# Designing a nanobody against a HigB family toxin

The starting design is a 112-residue nanobody that sits against a type II toxin-antitoxin system HigB family toxin from Persicobacter psychrovividus. All structures and binding changes described here are computational predictions, not measurements.

Target sequence: MVKTRNRIISDKVIREFLLKHPTAKHVFERWLFDAKRGIFKNFDDLQKTFRAPDKAGKNIVFNIGGNKYRLVADIRMTENRAIFYILFVGTHKAYDQIKAEEL

Starting nanobody: EVQLVESGGGLVQAGGSLRLSCVASGINHNDDIQAWYRQPPGNERDWVATIFASRFRYADSVKGRFTVSRDNAKNTLYLQMNSLEPEDTATYYCWDIHKSIWGQGTLVTVSS

Predicted structure:
């Protein structure tokens, strides 16, 4: 049994996106796998697992599938686990229409 | 089909209060990130507040005066606006970020 360390609240955002973008399934499943299992105590730990995450105010922006997709999360990191509040999932174009720091 | 309909706007004197409602039709929006934005006359749309599950965020200009909440049974998002100021005059919009839909807006006018 693979033990997950972290919580994702909620992967509904990702599932709804994948209904409209089924070709993105593998890259988001990989992102979820890494997010659920990693040890993340600070931003530097995120940088060790994820390629080039960015800060947007209190939120973190992830690049998924190269430059195709963006995921924005508020991440509460403790010694024992991280909780990822998934605030936004979209194409690069959709992301350009929001201000991630306002989520 | 999902639609958002705002209501509760109107004319109010400075210092007064209003409660705005945003009713969602269609499937359950309780797990979605929902937000209130406002557009003052002649200005760009400004962020007001965001609600996601038990997480709440507010613009600095409204902290302590405005409260966002949700009634899950009614699939309705609320914005309670207290201590209203003339600068709060705007068309208020609700937005469901996950579904990328906006309401039509409800006008709030605060007179001195």

Numbering runs sequentially along each chain, without an antibody numbering scheme.

The nanobody meets a target helix, a set of strands and the target's C-terminal end. At the helix, binder D31 and D32 in CDR1 contact target K12. From CDR3, binder H98 rests on target V13, while binder K99 lies near the like charge of K12. On the strands, binder I33 and F52 cover target L87, and binder R55 in CDR2 pairs with target D74.

At the target's C-terminus, binder Y37 and W47 in the framework and T50 and R57 in CDR2 hydrogen-bond to the stretch from E101 to L103. Binder I97 lies against target L103.

Each candidate carries mutations in the nanobody and is compared with the parent, the best design so far.

## 1. D32N

D32N, in CDR1, is predicted to be neutral. The aspartate forms a salt bridge with target K12, whereas asparagine, similar in shape but uncharged, makes no lasting contact. The bridge therefore seems to contribute little, as is common for ion pairs that compete with water. The parent stays.

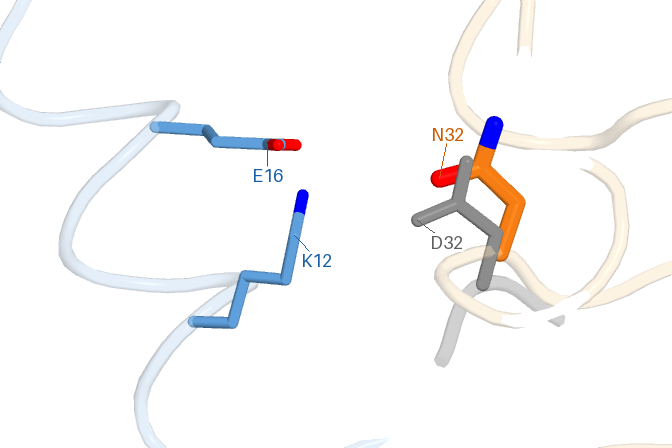
D32N near target K12 and E16, with the old side chain in gray, the new one in orange and target residues in blue. In every panel, a dashed line is a polar contact in that particular model; a bond that most other predictions lack is treated as absent in the text.

## 2. I97V

Shortening a CDR3 side chain with I97V is predicted to be beneficial. Valine touches target L103 just as isoleucine does, and binder I33 now reaches L103 too. Removing one carbon may let these hydrophobic groups settle together more comfortably. This candidate becomes the parent.

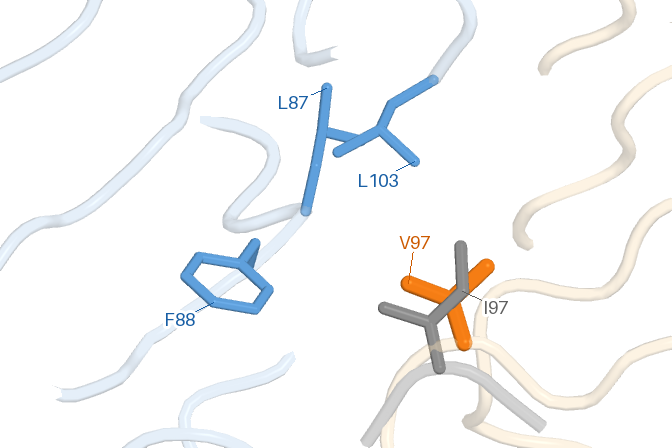
I97V with target L87, F88 and L103.

## 3. T50L

T50L, in CDR2, is predicted to be strongly deleterious. In the parent, threonine hydrogen-bonds to the backbone of target E102 and lies against L103. With leucine, the nanobody has no reliable placement, so new contacts cannot be read. Leucine is bulkier and lacks a hydroxyl, which suggests that this spot favors a small polar residue. T50 is retained.

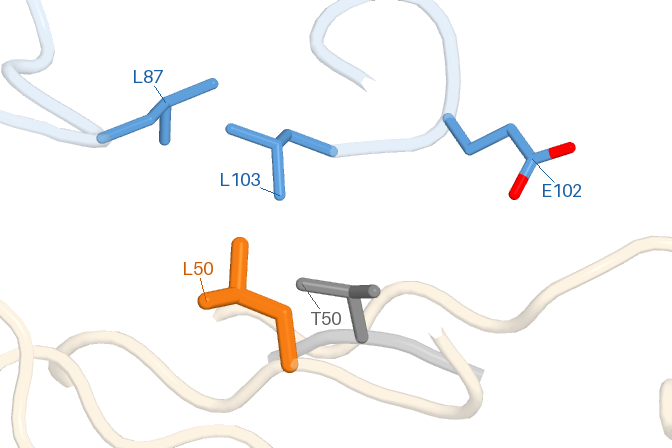
T50L beside target L87, E102 and L103.

## 4. D32Y/I33Y

For the CDR1 pair D32Y/I33Y, the predicted effect is strongly deleterious. The parent's D32 pairs with target K12, and its I33 fits against target L87 and L103. With both tyrosines, the modelled complex becomes uncertain. A large ring may crowd the space at position 33, but this candidate cannot separate the two mutations. Neither is kept.

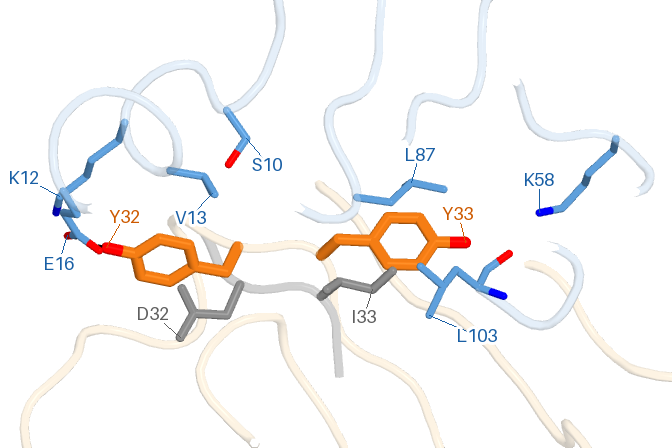
D32Y/I33Y among target residues including K12, E16, L87 and L103.

## 5. H29L/H98W

H29L/H98W changes CDR1 and CDR3 together and is predicted to be strongly beneficial. Position 29 has no persistent target contact with either side chain. At position 98, histidine rests on target V13, while tryptophan spans V13 and L87 and hydrogen-bonds to the L87 backbone.

An indole offers both a broad nonpolar face and an NH donor, which suits a site between helix and strand. The contacts point toward W98, but neither mutation is tested alone, so the gain belongs to the pair. Both enter the parent.

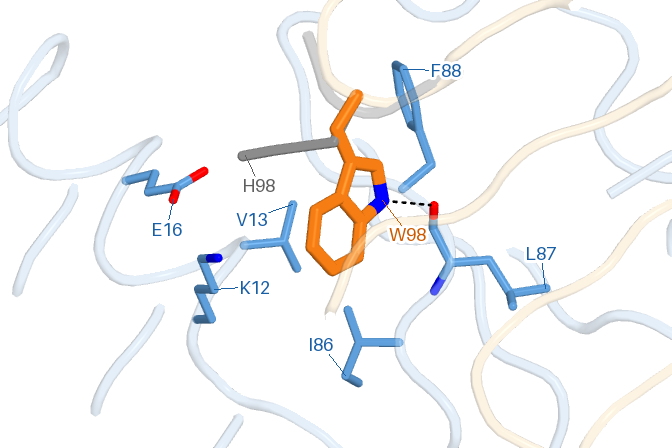
H98W with nearby target residues including K12, V13, E16 and L87.

## 6. T50I/R55Q

The CDR2 combination T50I/R55Q is predicted to be strongly deleterious. Besides removing the threonine that bonds to target E102, it replaces a well-connected arginine. Binder R55 forms a salt bridge with target D74, hydrogen-bonds to N59 and the L103 backbone, and lies along Y85 and L87, despite the like charge of target R76 nearby.

No dependable binding arrangement emerges for the candidate. Lost polar contacts at either position could be responsible, and the parent is unchanged.

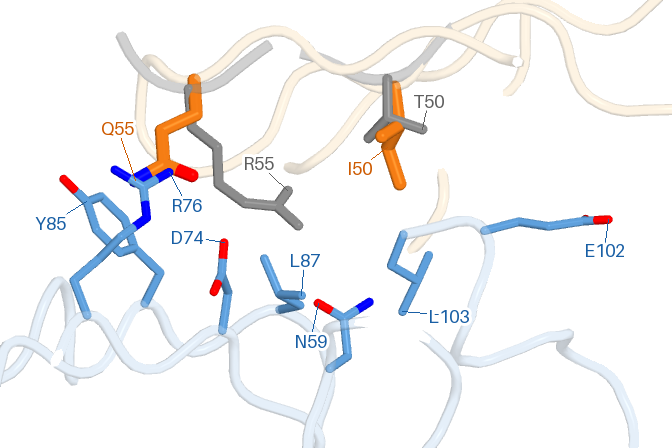
T50I/R55Q laid onto the parent's pose, with target residues including N59, D74, E102 and L103.

## 7. I33L

I33L, in CDR1, is predicted to be beneficial. Isoleucine touches target L87 and L103, whereas leucine keeps only L87. Elsewhere, binder W98 gains contact with target K12. The two isomers differ in where they branch, so the improvement may come from a better fit that lets neighboring residues adjust. L33 is carried forward.

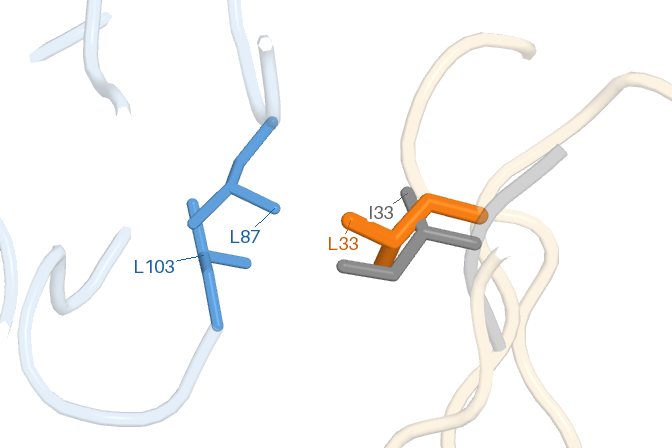
I33L next to target L87 and L103.

## 8. N28I

The prediction for N28I, also in CDR1, is neutral. Neither side chain holds a contact with the target, so the added hydrophobic surface has no evident partner. Other contacts shift without net effect: binder L33 reaches target L103, and binder W98 and K99 lose their proximity to target K12. The parent keeps N28.

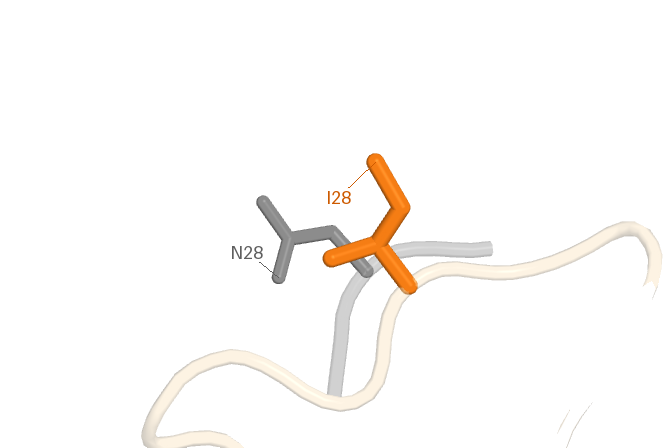
N28I, with no target residue close enough to be drawn.

## 9. A53V

A53V, in CDR2, is predicted to be neutral. Alanine has no regular contact with the target, and valine only grazes target I9. Such a glancing touch probably buries too little surface to matter. The mutation is not adopted.

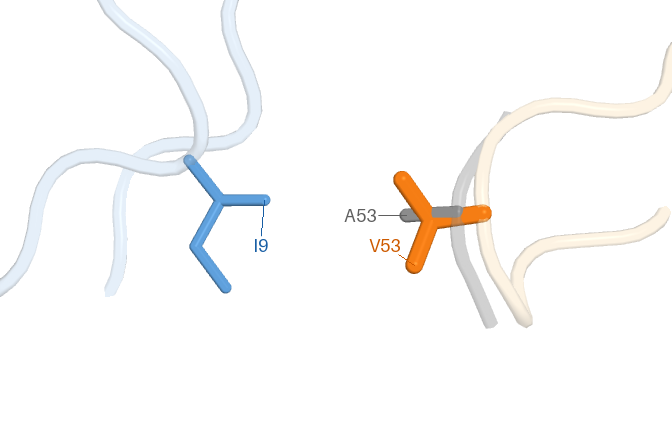
A53V near target I9.

## 10. L33K

Placing lysine in CDR1 with L33K is predicted to be strongly deleterious. The parent's leucine sits on target L87, but the lysine candidate cannot be positioned with confidence. A likely reason is the cost of taking a charged group out of water and setting it against a hydrophobic surface. L33 stays.

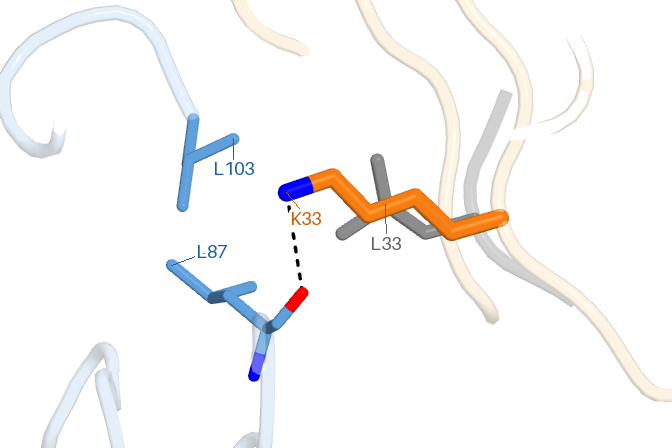
L33K with target L87 and L103.

## 11. D32Y/L33V

Together, the CDR1 mutations D32Y/L33V are predicted to be neutral. Y32 gives up the salt bridge with target K12 but rests on target V13 and E16 and hydrogen-bonds to E16. It also removes a negative charge from beside that glutamate. V33 maintains the contact with target L87.

Meanwhile, binder W98 leaves target K12 and L87, including its backbone hydrogen bond, for E16 and F17. Gains and losses appear to balance, and the parent stands. Since Y32 is tolerated here, I33Y becomes the likelier cause of the loss in candidate 4, although the parents differ.

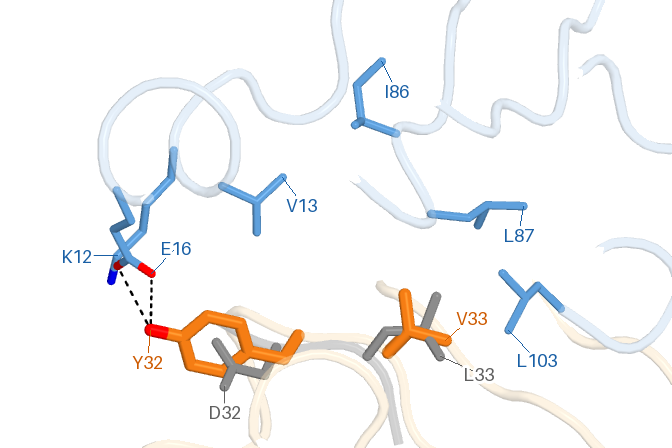
D32Y/L33V with target residues including K12, V13, E16 and L87.

## 12. R57T

R57T, in CDR2, is predicted to be deleterious. Arginine hydrogen-bonds to the backbone of target E101 and L103, while threonine only brushes L103. Binder W98 also loses contact with target K12. Threonine is polar but apparently too short to hold the target's C-terminus from this position. R57 is retained.

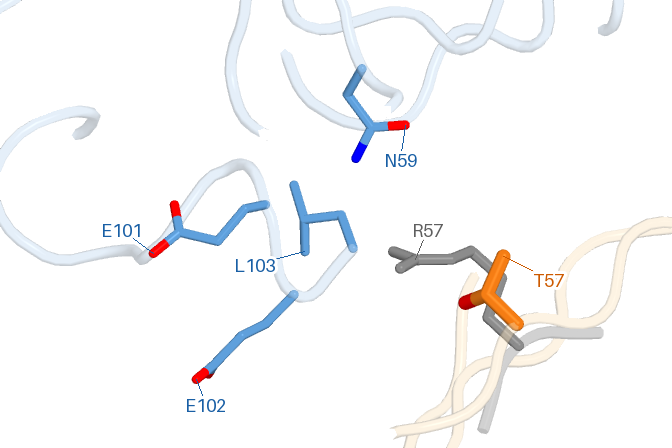
R57T near target N59, E101, E102 and L103.

## 13. D32Y/F52N

D32Y/F52N, spanning CDR1 and CDR2, is predicted to be strongly deleterious. Y32 again trades target K12 for E16. The parent's F52 covers target I9, Y85 and L87, but asparagine makes only faint contact with S10, I86 and L87. Binder W98 also loses target K12.

Given the tolerance of Y32 in candidate 11, losing the ring from this hydrophobic patch is the more plausible cause, though F52N is not tested alone. Both mutations are discarded.

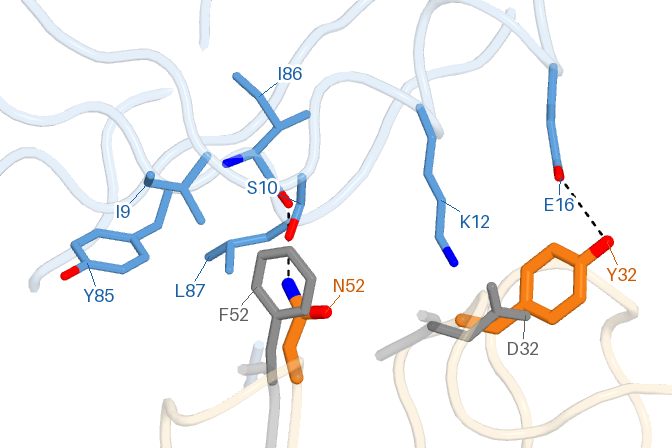
D32Y/F52N with target residues including I9, K12, E16, Y85 and L87.

## 14. S54G

Trimming CDR2 with S54G is predicted to be neutral. Serine only skims target Y85, and glycine has no lasting contact. This side chain seems to add little to the interface, and the parent remains as it is.

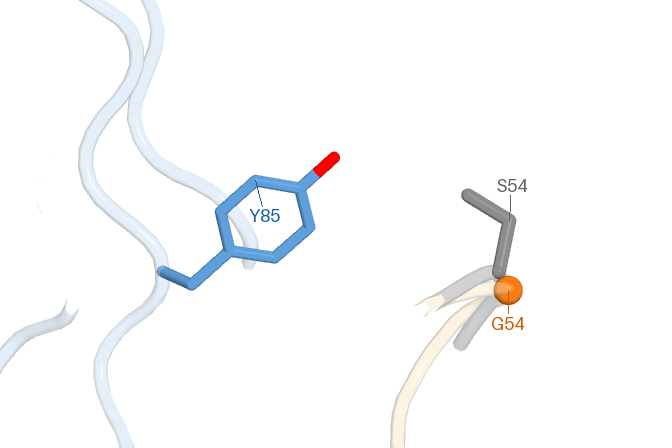
S54G beside target Y85.

## 15. R55Q/R57S

The predicted effect of R55Q/R57S, both in CDR2, is strongly deleterious. In the parent, R55 pairs with target D74, and the two arginines bond to the target's C-terminal backbone. Without them, the model finds no trustworthy placement. Glutamine and serine can form hydrogen bonds but lack arginine's reach and charge. The share due to each is unresolved, and neither is kept.

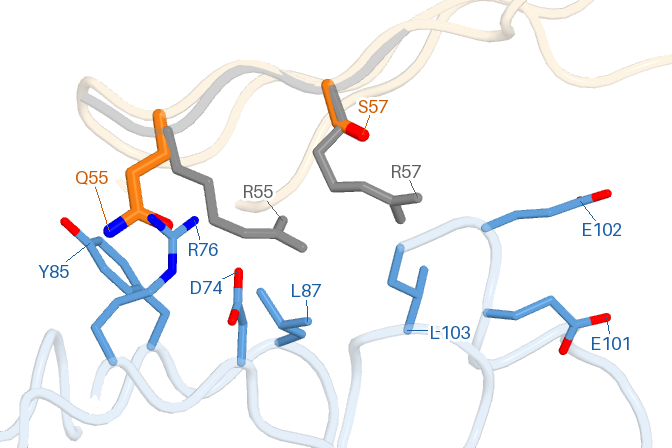
R55Q/R57S laid onto the parent's pose, with target residues including D74, E101, E102 and L103.

## 16. L33E

L33E, in CDR1, is predicted to be strongly deleterious. Where leucine rests on target L87, glutamate leaves the binding geometry unsettled. Lysine has the same outcome, so the trouble is probably the burial of a charge of either sign. The parent keeps its leucine.

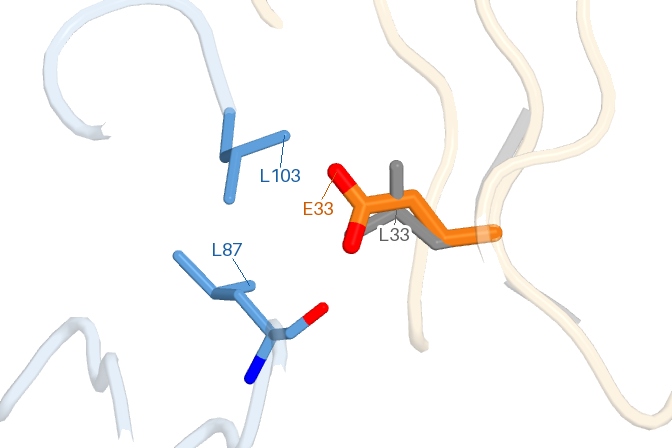
L33E laid onto the parent's pose, with target L87 and L103.

## 17. R55N

On its own, R55N in CDR2 is predicted to be strongly deleterious, and the resulting complex is too uncertain to interpret. Asparagine cannot form arginine's salt bridge with target D74, and it is probably too short to link N59, Y85, L87 and the L103 backbone. This single mutation shows that position 55 matters in the model, in line with both R55Q combinations. R55 stays.

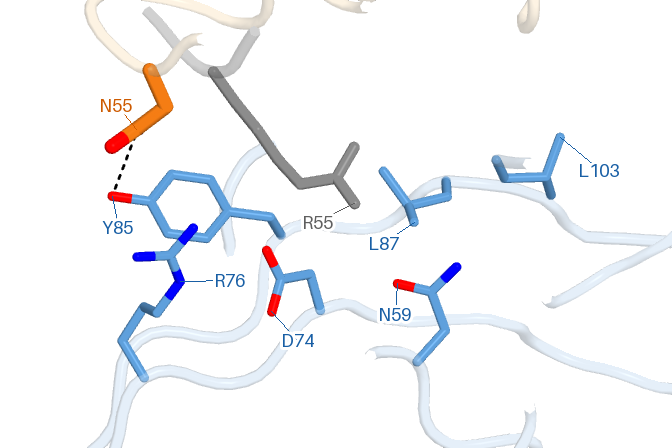
R55N with target N59, D74, R76, Y85, L87 and L103.

## 18. F52M/W98R

F52M/W98R, in CDR2 and CDR3, is predicted to be deleterious. Methionine keeps target L87 and adds I86 but gives up I9 and Y85. R98 still touches target V13 and forms a salt bridge with E16, yet loses tryptophan's contacts with K12 and L87. Binder D32 also loses its bridge to target K12.

The new ion pair does not appear to make up for replacing two aromatic rings, though the loss cannot be assigned to either mutation. The parent is retained.

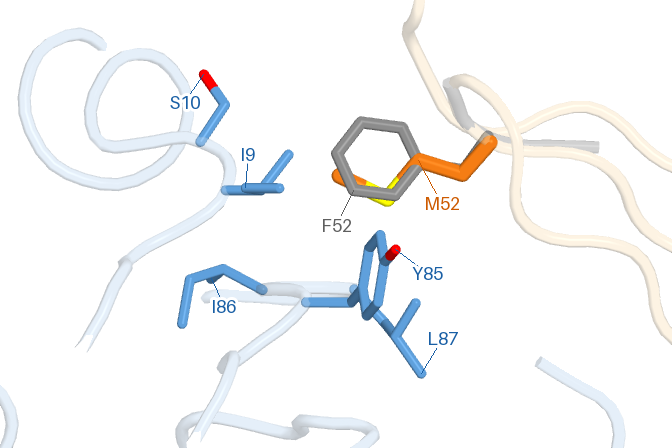
F52M with target I9, S10, Y85, I86 and L87.

## The final design and what this target favors

The best design is candidate 7, which carries H29L/I33L/I97V/H98W. Its interface is modelled with confidence, and its predicted binding is far better than that of the starting design.

Final nanobody: EVQLVESGGGLVQAGGSLRLSCVASGINLNDDLQAWYRQPPGNERDWVATIFASRFRYADSVKGRFTVSRDNAKNTLYLQMNSLEPEDTATYYCWDVWKSIWGQGTLVTVSS

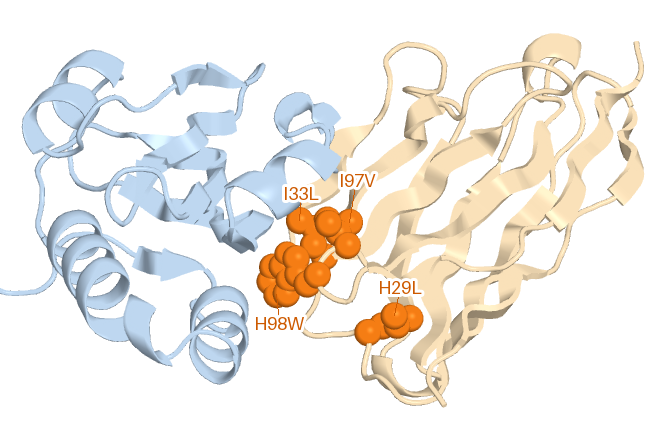
The whole final complex, with the target in pale blue, the binder in pale orange and the side chains that differ from the start as orange spheres.

The predictions favor a hydrophobic center over target L87 and L103. This calls for an aliphatic residue at binder position 33, preferably leucine, and valine over isoleucine at 97. They also favor F52 over target I9, Y85 and L87, and W98 between target V13 and L87, although the evidence for both rings comes from paired mutations.

Around that center, the predictions favor specific polar partners. Binder R55 pairs with target D74, R57 reaches the C-terminal backbone, and the small, polar T50 bonds to the backbone of target E102. Binder Y37 and W47 also hold E102 but are never varied. Binder positions 28, 32, 53 and 54 accept substitutions with little predicted change.

The changes to avoid, according to the predictions, are a charge or probably a large ring at binder position 33, a bulkier hydrophobic residue at 50, a small polar residue at 52, and shorter, uncharged replacements for the arginines at 55 and 57.